Side-chain swaps in a minibinder against a bacterial peroxiredoxin

Target, bacterial peroxiredoxin: MADKLLMVMVNTDPSNPQELGAPFFQATVAAAMDFEVEVVLTARAGELAKKGVAEKMFVMPGSPKSVYDFIKDAHEAGVKFFVCTPTLELWECTKEDLIPEIQDIVGGAYVIEQAMDDDVVTFTY

Starting binder, 85 residues: SPNYRKEILDTAREVGGPDYKIKDGPNPVFYAVSQVKRKVETKEDRKELRRQIIEIMEEIIRQLPNDPQVVRSQQQFLDFLKANS

The two are predicted to dock like this:
């Protein structure tokens, strides 16, 4: 039985807010069910790791909670957030520009090693 | 046995408003799940909470729009929870 869920946001376009719903909602539920949950923000989704971005974004118009509120709720539930190294260059970020919920900066090898681990289930978004 | 489903839905309405329904979006439910889980202390009660969360997820899938991509993503996640809980 897998103890860990790895969620790789590799195809997500934050300018289309409907694409943000599933990964953050599923991460929060899995963490609440005591799975180890990691979310890797990469490509276009890496923009969410930059301070000031996710707090201005909403999955649905009129929602009382921003995307950053969901990141904070997931982090409080135990979800670990990571950003990929190439994403920092894409968004012109240093480590100091990242939201505090980002656990670490990782490379592609970290993702592949996890995806090949029989105890880890990996979903892409 | 405890009715965590009712407590989760009541908590979701506190956040989403008194007219909130699951078809309006599952975000208030996901928040409520984390809040209810924080109150649960024993292994037996946590197991029952997990069972009731799975039932809520099934209800969410039934009430979502019948968009094949949305349903498949949520069904894949539900299958993961059932297989590993």
């Amino acid at each position: 039985m897998a103890d860990k869920l790895l969620m790789v946001m590799v195809n997500t376009d934050p300018s289309n807010p409907q694409e943000l719903g599933a990964p953050f909602f599923q991460a929060t539920v899995a963490a609440a069910m005591d799975f180890e949950v990691e979310v890797v923000l990469t490509a276009r989704a890496g923009e969410l790791a930059k301070k000031g971005v996710a707090e201005k974004m909403f999955v649905m118009p009129g929602s009382p909670k921003s995307v950053y509120d969901f990141i904070k709720d997931a982090h409080e539930a135990g979800v670990k957030f990571f950003v990929c190294t190439p994403t920092l260059e894409l968004w012109e970020c240093t480590k100091e520009d990242l939201i505090p919920e980002i656990q670490d900066i990782v490379g592609g090898a970290y993702v592949i090693e996890q995806a090949m681990d029989d105890d880890v289930v990996t979903f892409t978004y | 046995s405890p009715n965590y489903r009712k407590e989760i839905l009541d908590t979701a309405r506190e956040v989403g408003g008194p007219d909130y329904k699951i078809k309006d979006g599952p975000n208030p439910v996901f928040y409520a799940v984390s809040q209810v889980k924080r109150k649960v202390e024993t292994k037996e009660d946590r197991k029952e909470l997990r069972r009731q969360i799975i039932e809520i997820m099934e209800e969410i899938i039934r009430q979502l729009p019948n968009d094949p991509q949305v349903v498949r993503s949520q069904q894949q996640f539900l299958d993961f929870l059932k297989a590993n809980s």

The site centres on a target helix bearing F25, Q26, V29 and M33. Beside it lie the acidic D34 and a hydrophobic patch formed by L5, F35, V121 and F123. The binder meets this surface with its second, third and fourth helices.

All structures and outcomes here express a computational view of the interface, not a laboratory measurement. Each candidate is made from, and compared with, the template, meaning the best design so far.

1. F77→I replaces a helix 4 ring that rests on target Q26, V29 and A30. Applied to this binder, the swap is predicted to be detrimental to binding, and it is dropped. No reliable pose emerges; the shorter, β-branched isoleucine probably cannot cover the same surface.

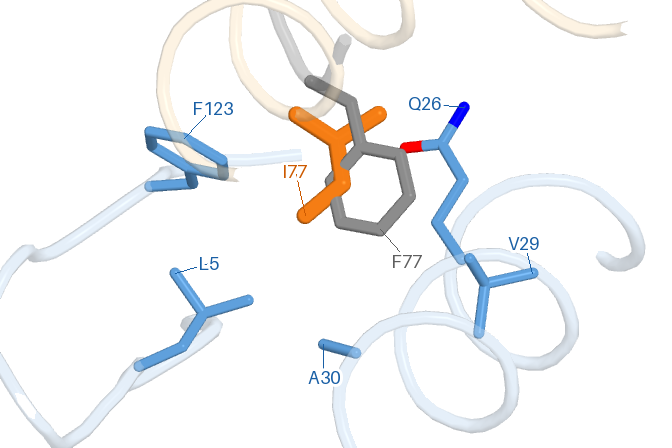
F77→I near target Q26, V29, A30 and F123, with the old side chain gray, the new one orange and target residues blue. In every panel, a dashed line is a polar contact in that particular model; the text follows the consensus of the predictions, so the two can differ.

2. S85→Q alters the last residue, which grazes target M1, M33 and F35. Swapping in glutamine is expected to leave an about equally good binder, so the template stands. Glutamine only brushes target M1, apparently too peripheral to matter.

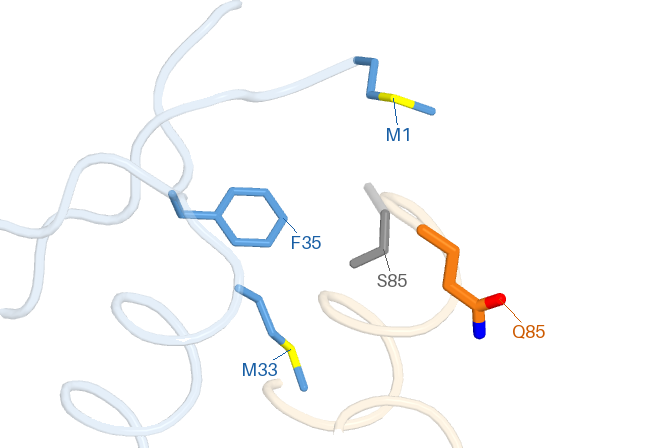
S85→Q near target M1, M33 and F35.

3. P26→W/F77→I/A83→I changes a proline without steady contact, the ring on target Q26, V29 and A30, and an alanine grazing target M1. On this prediction, the trio would make binding weaker, and it is discarded. Again the pose is uncertain. F77→I could explain that alone, and its companions do not rescue it.

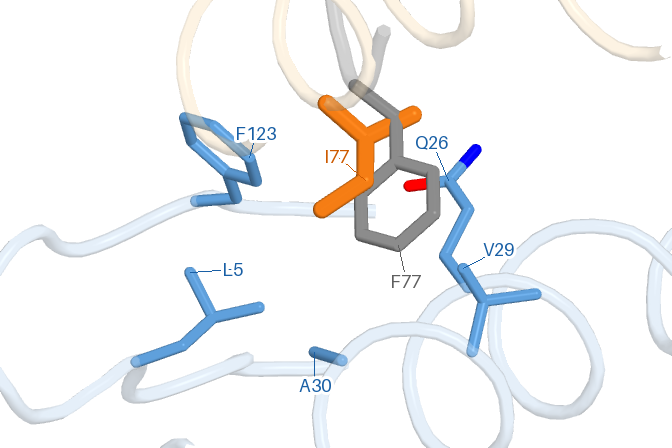
F77→I in the triple swap, near target Q26, V29 and A30.

4. F30→L removes a helix 2 ring lying against target F25 and V29. Predicted binding is greatly improved, and this candidate becomes the template. The pose shifts, placing leucine on target A22 and F25. Binder V15 gains contact with target S63 and a backbone hydrogen bond to G62, binder N27 bonds to the backbone of target P17, and binder F77 leaves target A30. Losing the bulky ring plausibly lets the whole binder seat better.

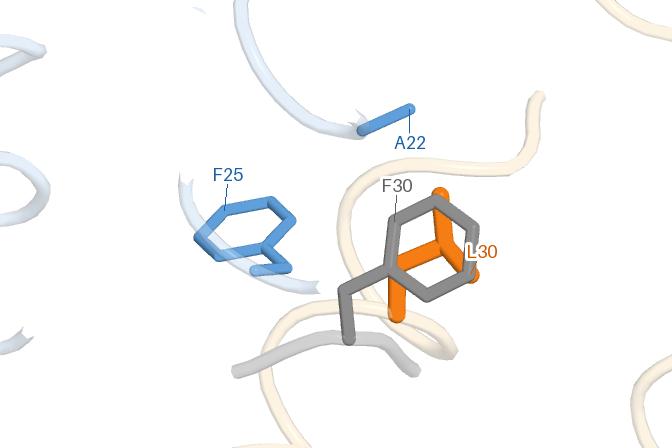
F30→L near target A22 and F25, with the old binder laid onto the new pose.

5. V33→M/S73→E/S85→Q changes a valine grazing target V29, a serine that touches target Y125 and hydrogen-bonds through its backbone to Q26, and the now unengaged terminus. The modelled complex binds more tightly than the template, and all three swaps are carried forward. Their own contacts hardly change. Elsewhere, binder N27 trades bonds to the target backbone at P17 and V59 for one at Q18, while binder Y31 and R50 reach target F70 and F35, respectively. The benefit may be indirect, and no single swap can claim it.

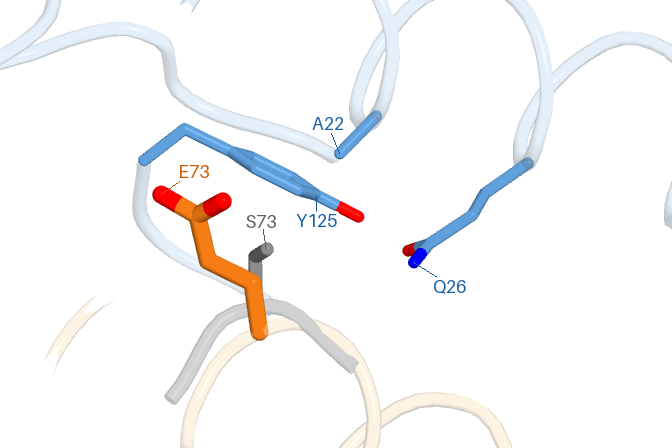
S73→E near target A22, Q26 and Y125.

6. L30→D/R46→K/F80→V alters residues lying, respectively, on target A22 and F25, on M33 and D34, and on the hydrophobic patch. The combination is predicted to be roughly neutral for binding and is not kept. Aspartate retains target F25, lysine forms a salt bridge with target D34, and valine holds the patch except for L5. New contacts with target M60 and K65 may offset lost hydrogen bonds to Q26 and T124.

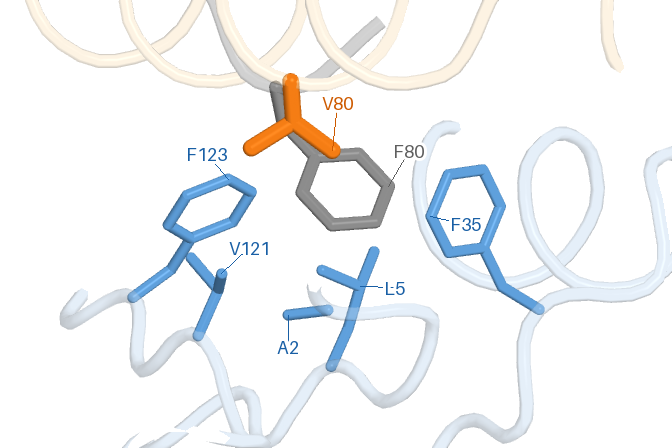
F80→V near target L5, F35, V121 and F123.

7. V15→I/L30→V/N84→W changes the valine on the target's M60–S63 loop, the leucine on target A22 and F25, and an asparagine bonded to the backbone of target A2. These swaps are expected to leave a far weaker binder, so the template stays. Hydrogen bonds to the target backbone at G62, A2 and Q18 disappear, and binder N27 and Y31 leave target F25. Those losses are a likely cause, though the blame cannot be divided among the swaps.

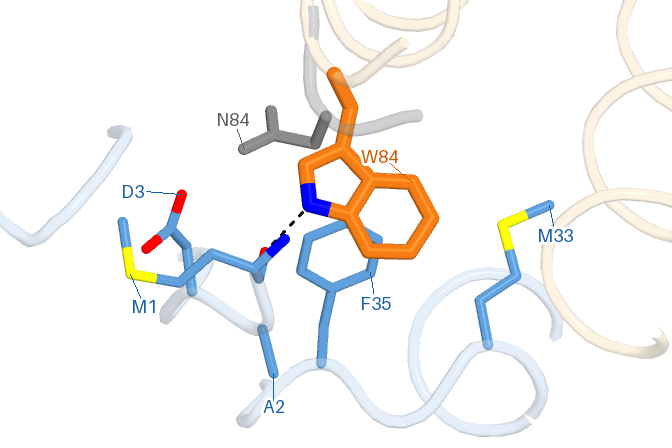
N84→W near target M1, A2 and F35.

8. M57→L alters a helix 3 residue with no lasting target contact. On this prediction, binding would be essentially no different, and the swap is left out. Leucine also stays off the interface, which probably explains the tolerance despite some rearranged contacts around target M60.

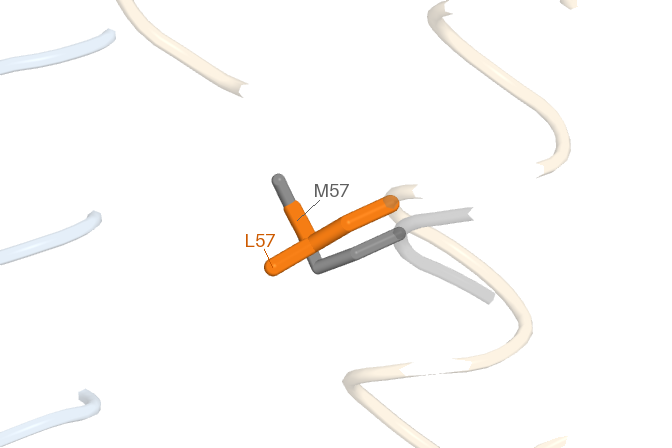
M57→L, with no target residue close enough to be drawn.

9. R46→K, now alone, replaces an arginine lying against target M33 and D34. Computed binding is about unchanged, as the template remains in place. Lysine gains a salt bridge to target D34 but gives up M33, perhaps an even trade, since exposed ion pairs compete with water.

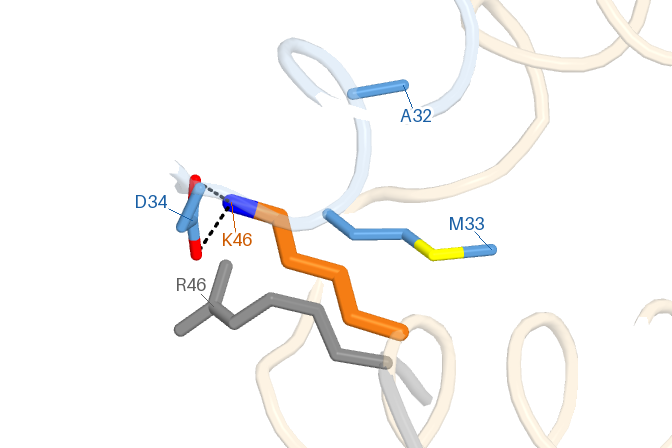
R46→K near target A32, M33 and D34.

10. E73→Y replaces a glutamate that touches target Y125 and bonds through its backbone to Q26. The variant is modelled to bind about as tightly as the template, which is retained. Tyrosine keeps both interactions, reaches target A22 and hydrogen-bonds to target E19. The contacts do not explain why these additions bring no gain.

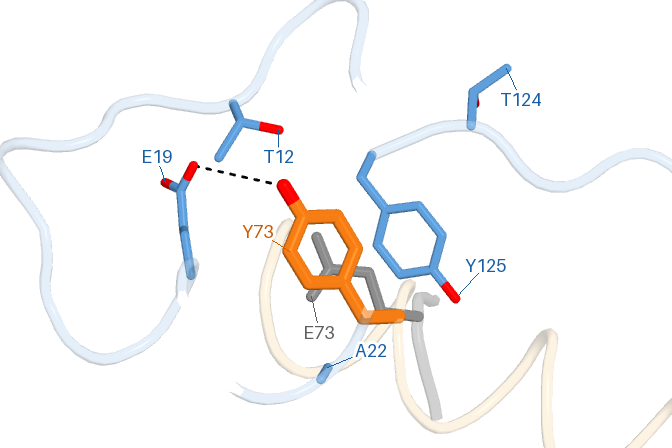
E73→Y near target E19, A22 and Y125.

11. N27→S shortens a residue that hydrogen-bonds to target Q18, including its backbone, and leans on F25. The swap is predicted to be detrimental to binding and is rejected. Serine touches only target M60, and binder V15 loses target G62 and S63. Serine may be too short to span this part of the site.

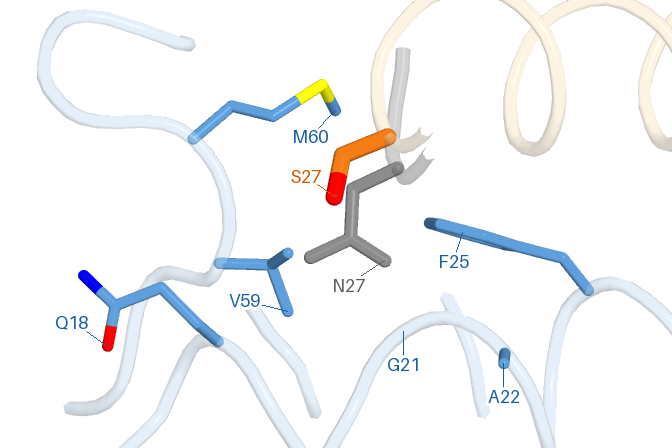
N27→S near target Q18, F25 and M60.

12. N27→H/L49→R/F77→S changes that same asparagine, a leucine grazing target M33, and the ring on target Q26, V29 and F123. Swapping these in is expected to leave a much weaker binder, and none is kept. In a shifted pose, histidine moves toward target F70 and D73, arginine pairs with target D34, serine retains only target Q26, and binder V15 loses its loop contacts. The missing ring is a plausible contributor, given candidate 1, but its effect is not isolated.

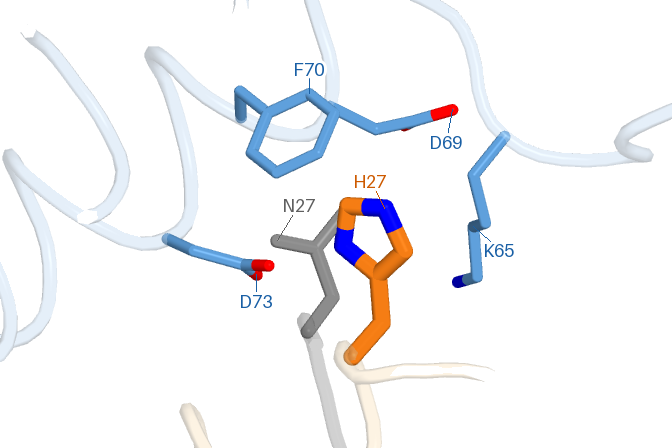
N27→H near target K65, D69, F70 and D73, with the old binder laid onto the new pose.

13. V15→F enlarges the residue that touches target M60 and S63 and shares a backbone hydrogen bond with G62. On this prediction, binding would be much the same, so valine stays. The ring spreads across target V59, M60, P64 and F70, and this nonpolar contact may compensate for the lost hydrogen bond.

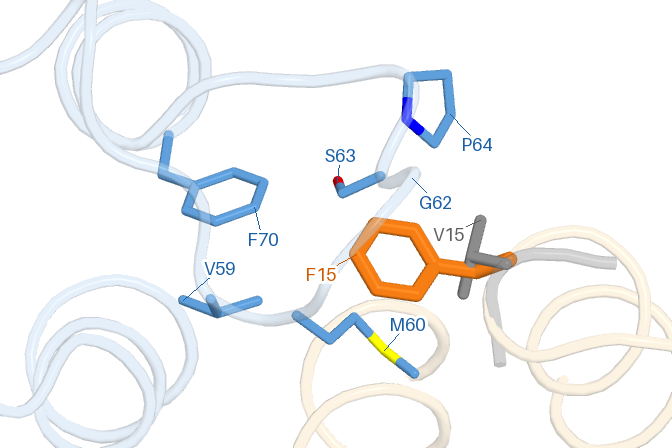
V15→F near target V59, M60, P64 and F70.

14. N27→E puts an acid in place of the amide on target Q18 and F25. Predicted binding is about unchanged, and the template stands. Glutamate rests on target V59 without the Q18 bonds, so those bonds appear dispensable. Its greater reach may supply what serine could not.

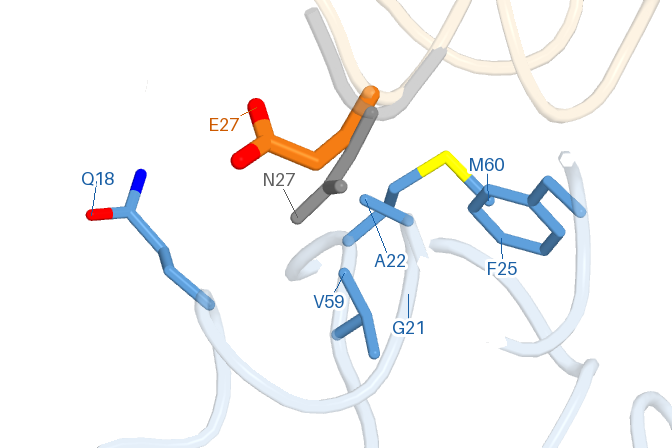
N27→E near target Q18, F25 and V59.

15. K37→A trims a helix 2 lysine that paired with target D34 at the start but has no steady partner in the template. The modelled complex binds more tightly, making this the new template. Alanine sits on target V29, binder R38 reaches target T28 and D73, and binder P28 meets target M60, although binder I53 and L81 leave target M33. A small, helix-favoring residue probably lets helix 2 settle closer.

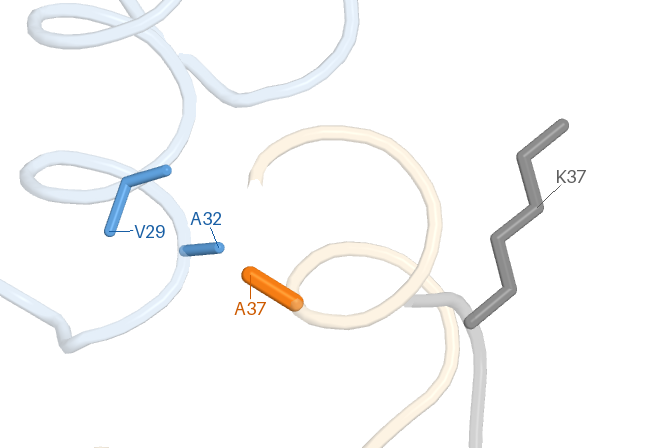
K37→A near target V29 and A32, with the old binder laid onto the new pose.

16. L30→D/Q35→E/R46→M changes the leucine on target A22 and F25, a glutamine hydrogen-bonded to target D73, and an arginine engaging target D34 and the A32 backbone. Together they are predicted to be about neutral for binding and are not adopted. Aspartate keeps target F25, glutamate pairs with target K65 but lies near the like-charged D73, and methionine covers target A32 and M33. Gains and losses may cancel.

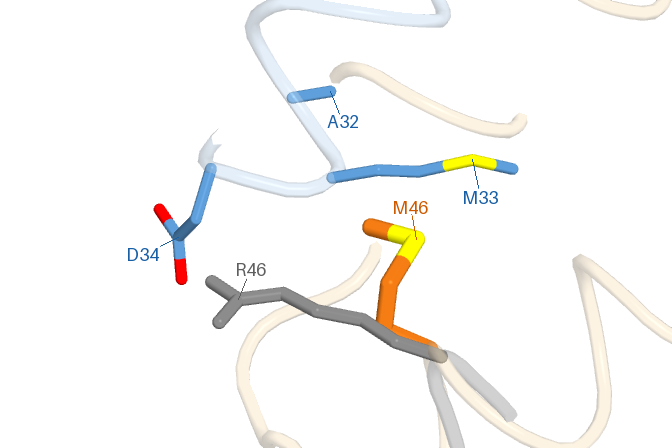
R46→M near target A32, M33 and D34.

17. F80→W enlarges the ring on target L5, F35, V121 and F123. Swapping in tryptophan is expected to leave a comparable binder, so phenylalanine remains. Tryptophan adds target A30, while binder F77 leaves target F123 and binder N84 loses its bond to target A2. The patch seems to accept extra bulk without rewarding it.

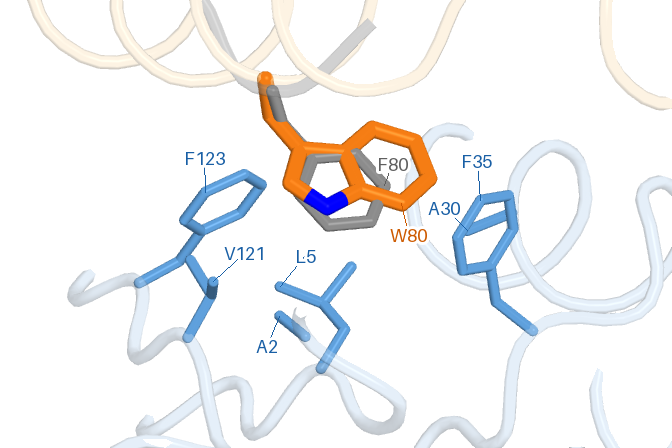
F80→W near target L5, A30, F35, V121 and F123.

The best design is candidate 15, carrying F30→L/V33→M/K37→A/S73→E/S85→Q. It is predicted to bind far better than the start, with a confidently modelled interface.

Final binder: SPNYRKEILDTAREVGGPDYKIKDGPNPVLYAMSQVARKVETKEDRKELRRQIIEIMEEIIRQLPNDPQVVREQQQFLDFLKANQ

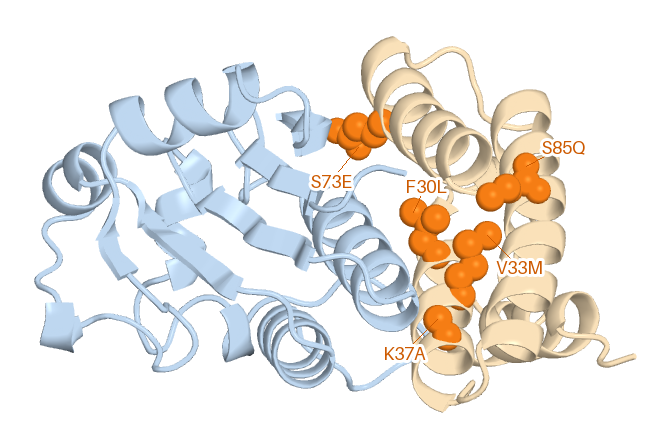
The whole final complex, with the target pale blue, the binder pale orange and side chains that differ from the start as orange spheres.

The predictions favor a binder whose helix 2 fits closely against target F25 and V29, with leucine rather than phenylalanine at binder position 30 and alanine rather than lysine at 37. Aspartate at 30 is tolerated in two combinations, suggesting that fit matters more there than hydrophobicity. On helix 4, they favor phenylalanine at 77 over target Q26 and V29, and a nonpolar side chain, of less critical size, at 80 on the hydrophobic patch.

Around this core, binder position 27 accepts asparagine or glutamate, and 15 accepts valine or phenylalanine against the target's M60 loop. In the final model, binder R38 and R46 meet the target's acidic residues, and binder N84 bonds to its backbone. The predictions argue against removing the ring at 77, shortening 27 to serine, or combining V15→I/L30→V/N84→W. Extra contacts at the rim alone bring no clear predicted gain.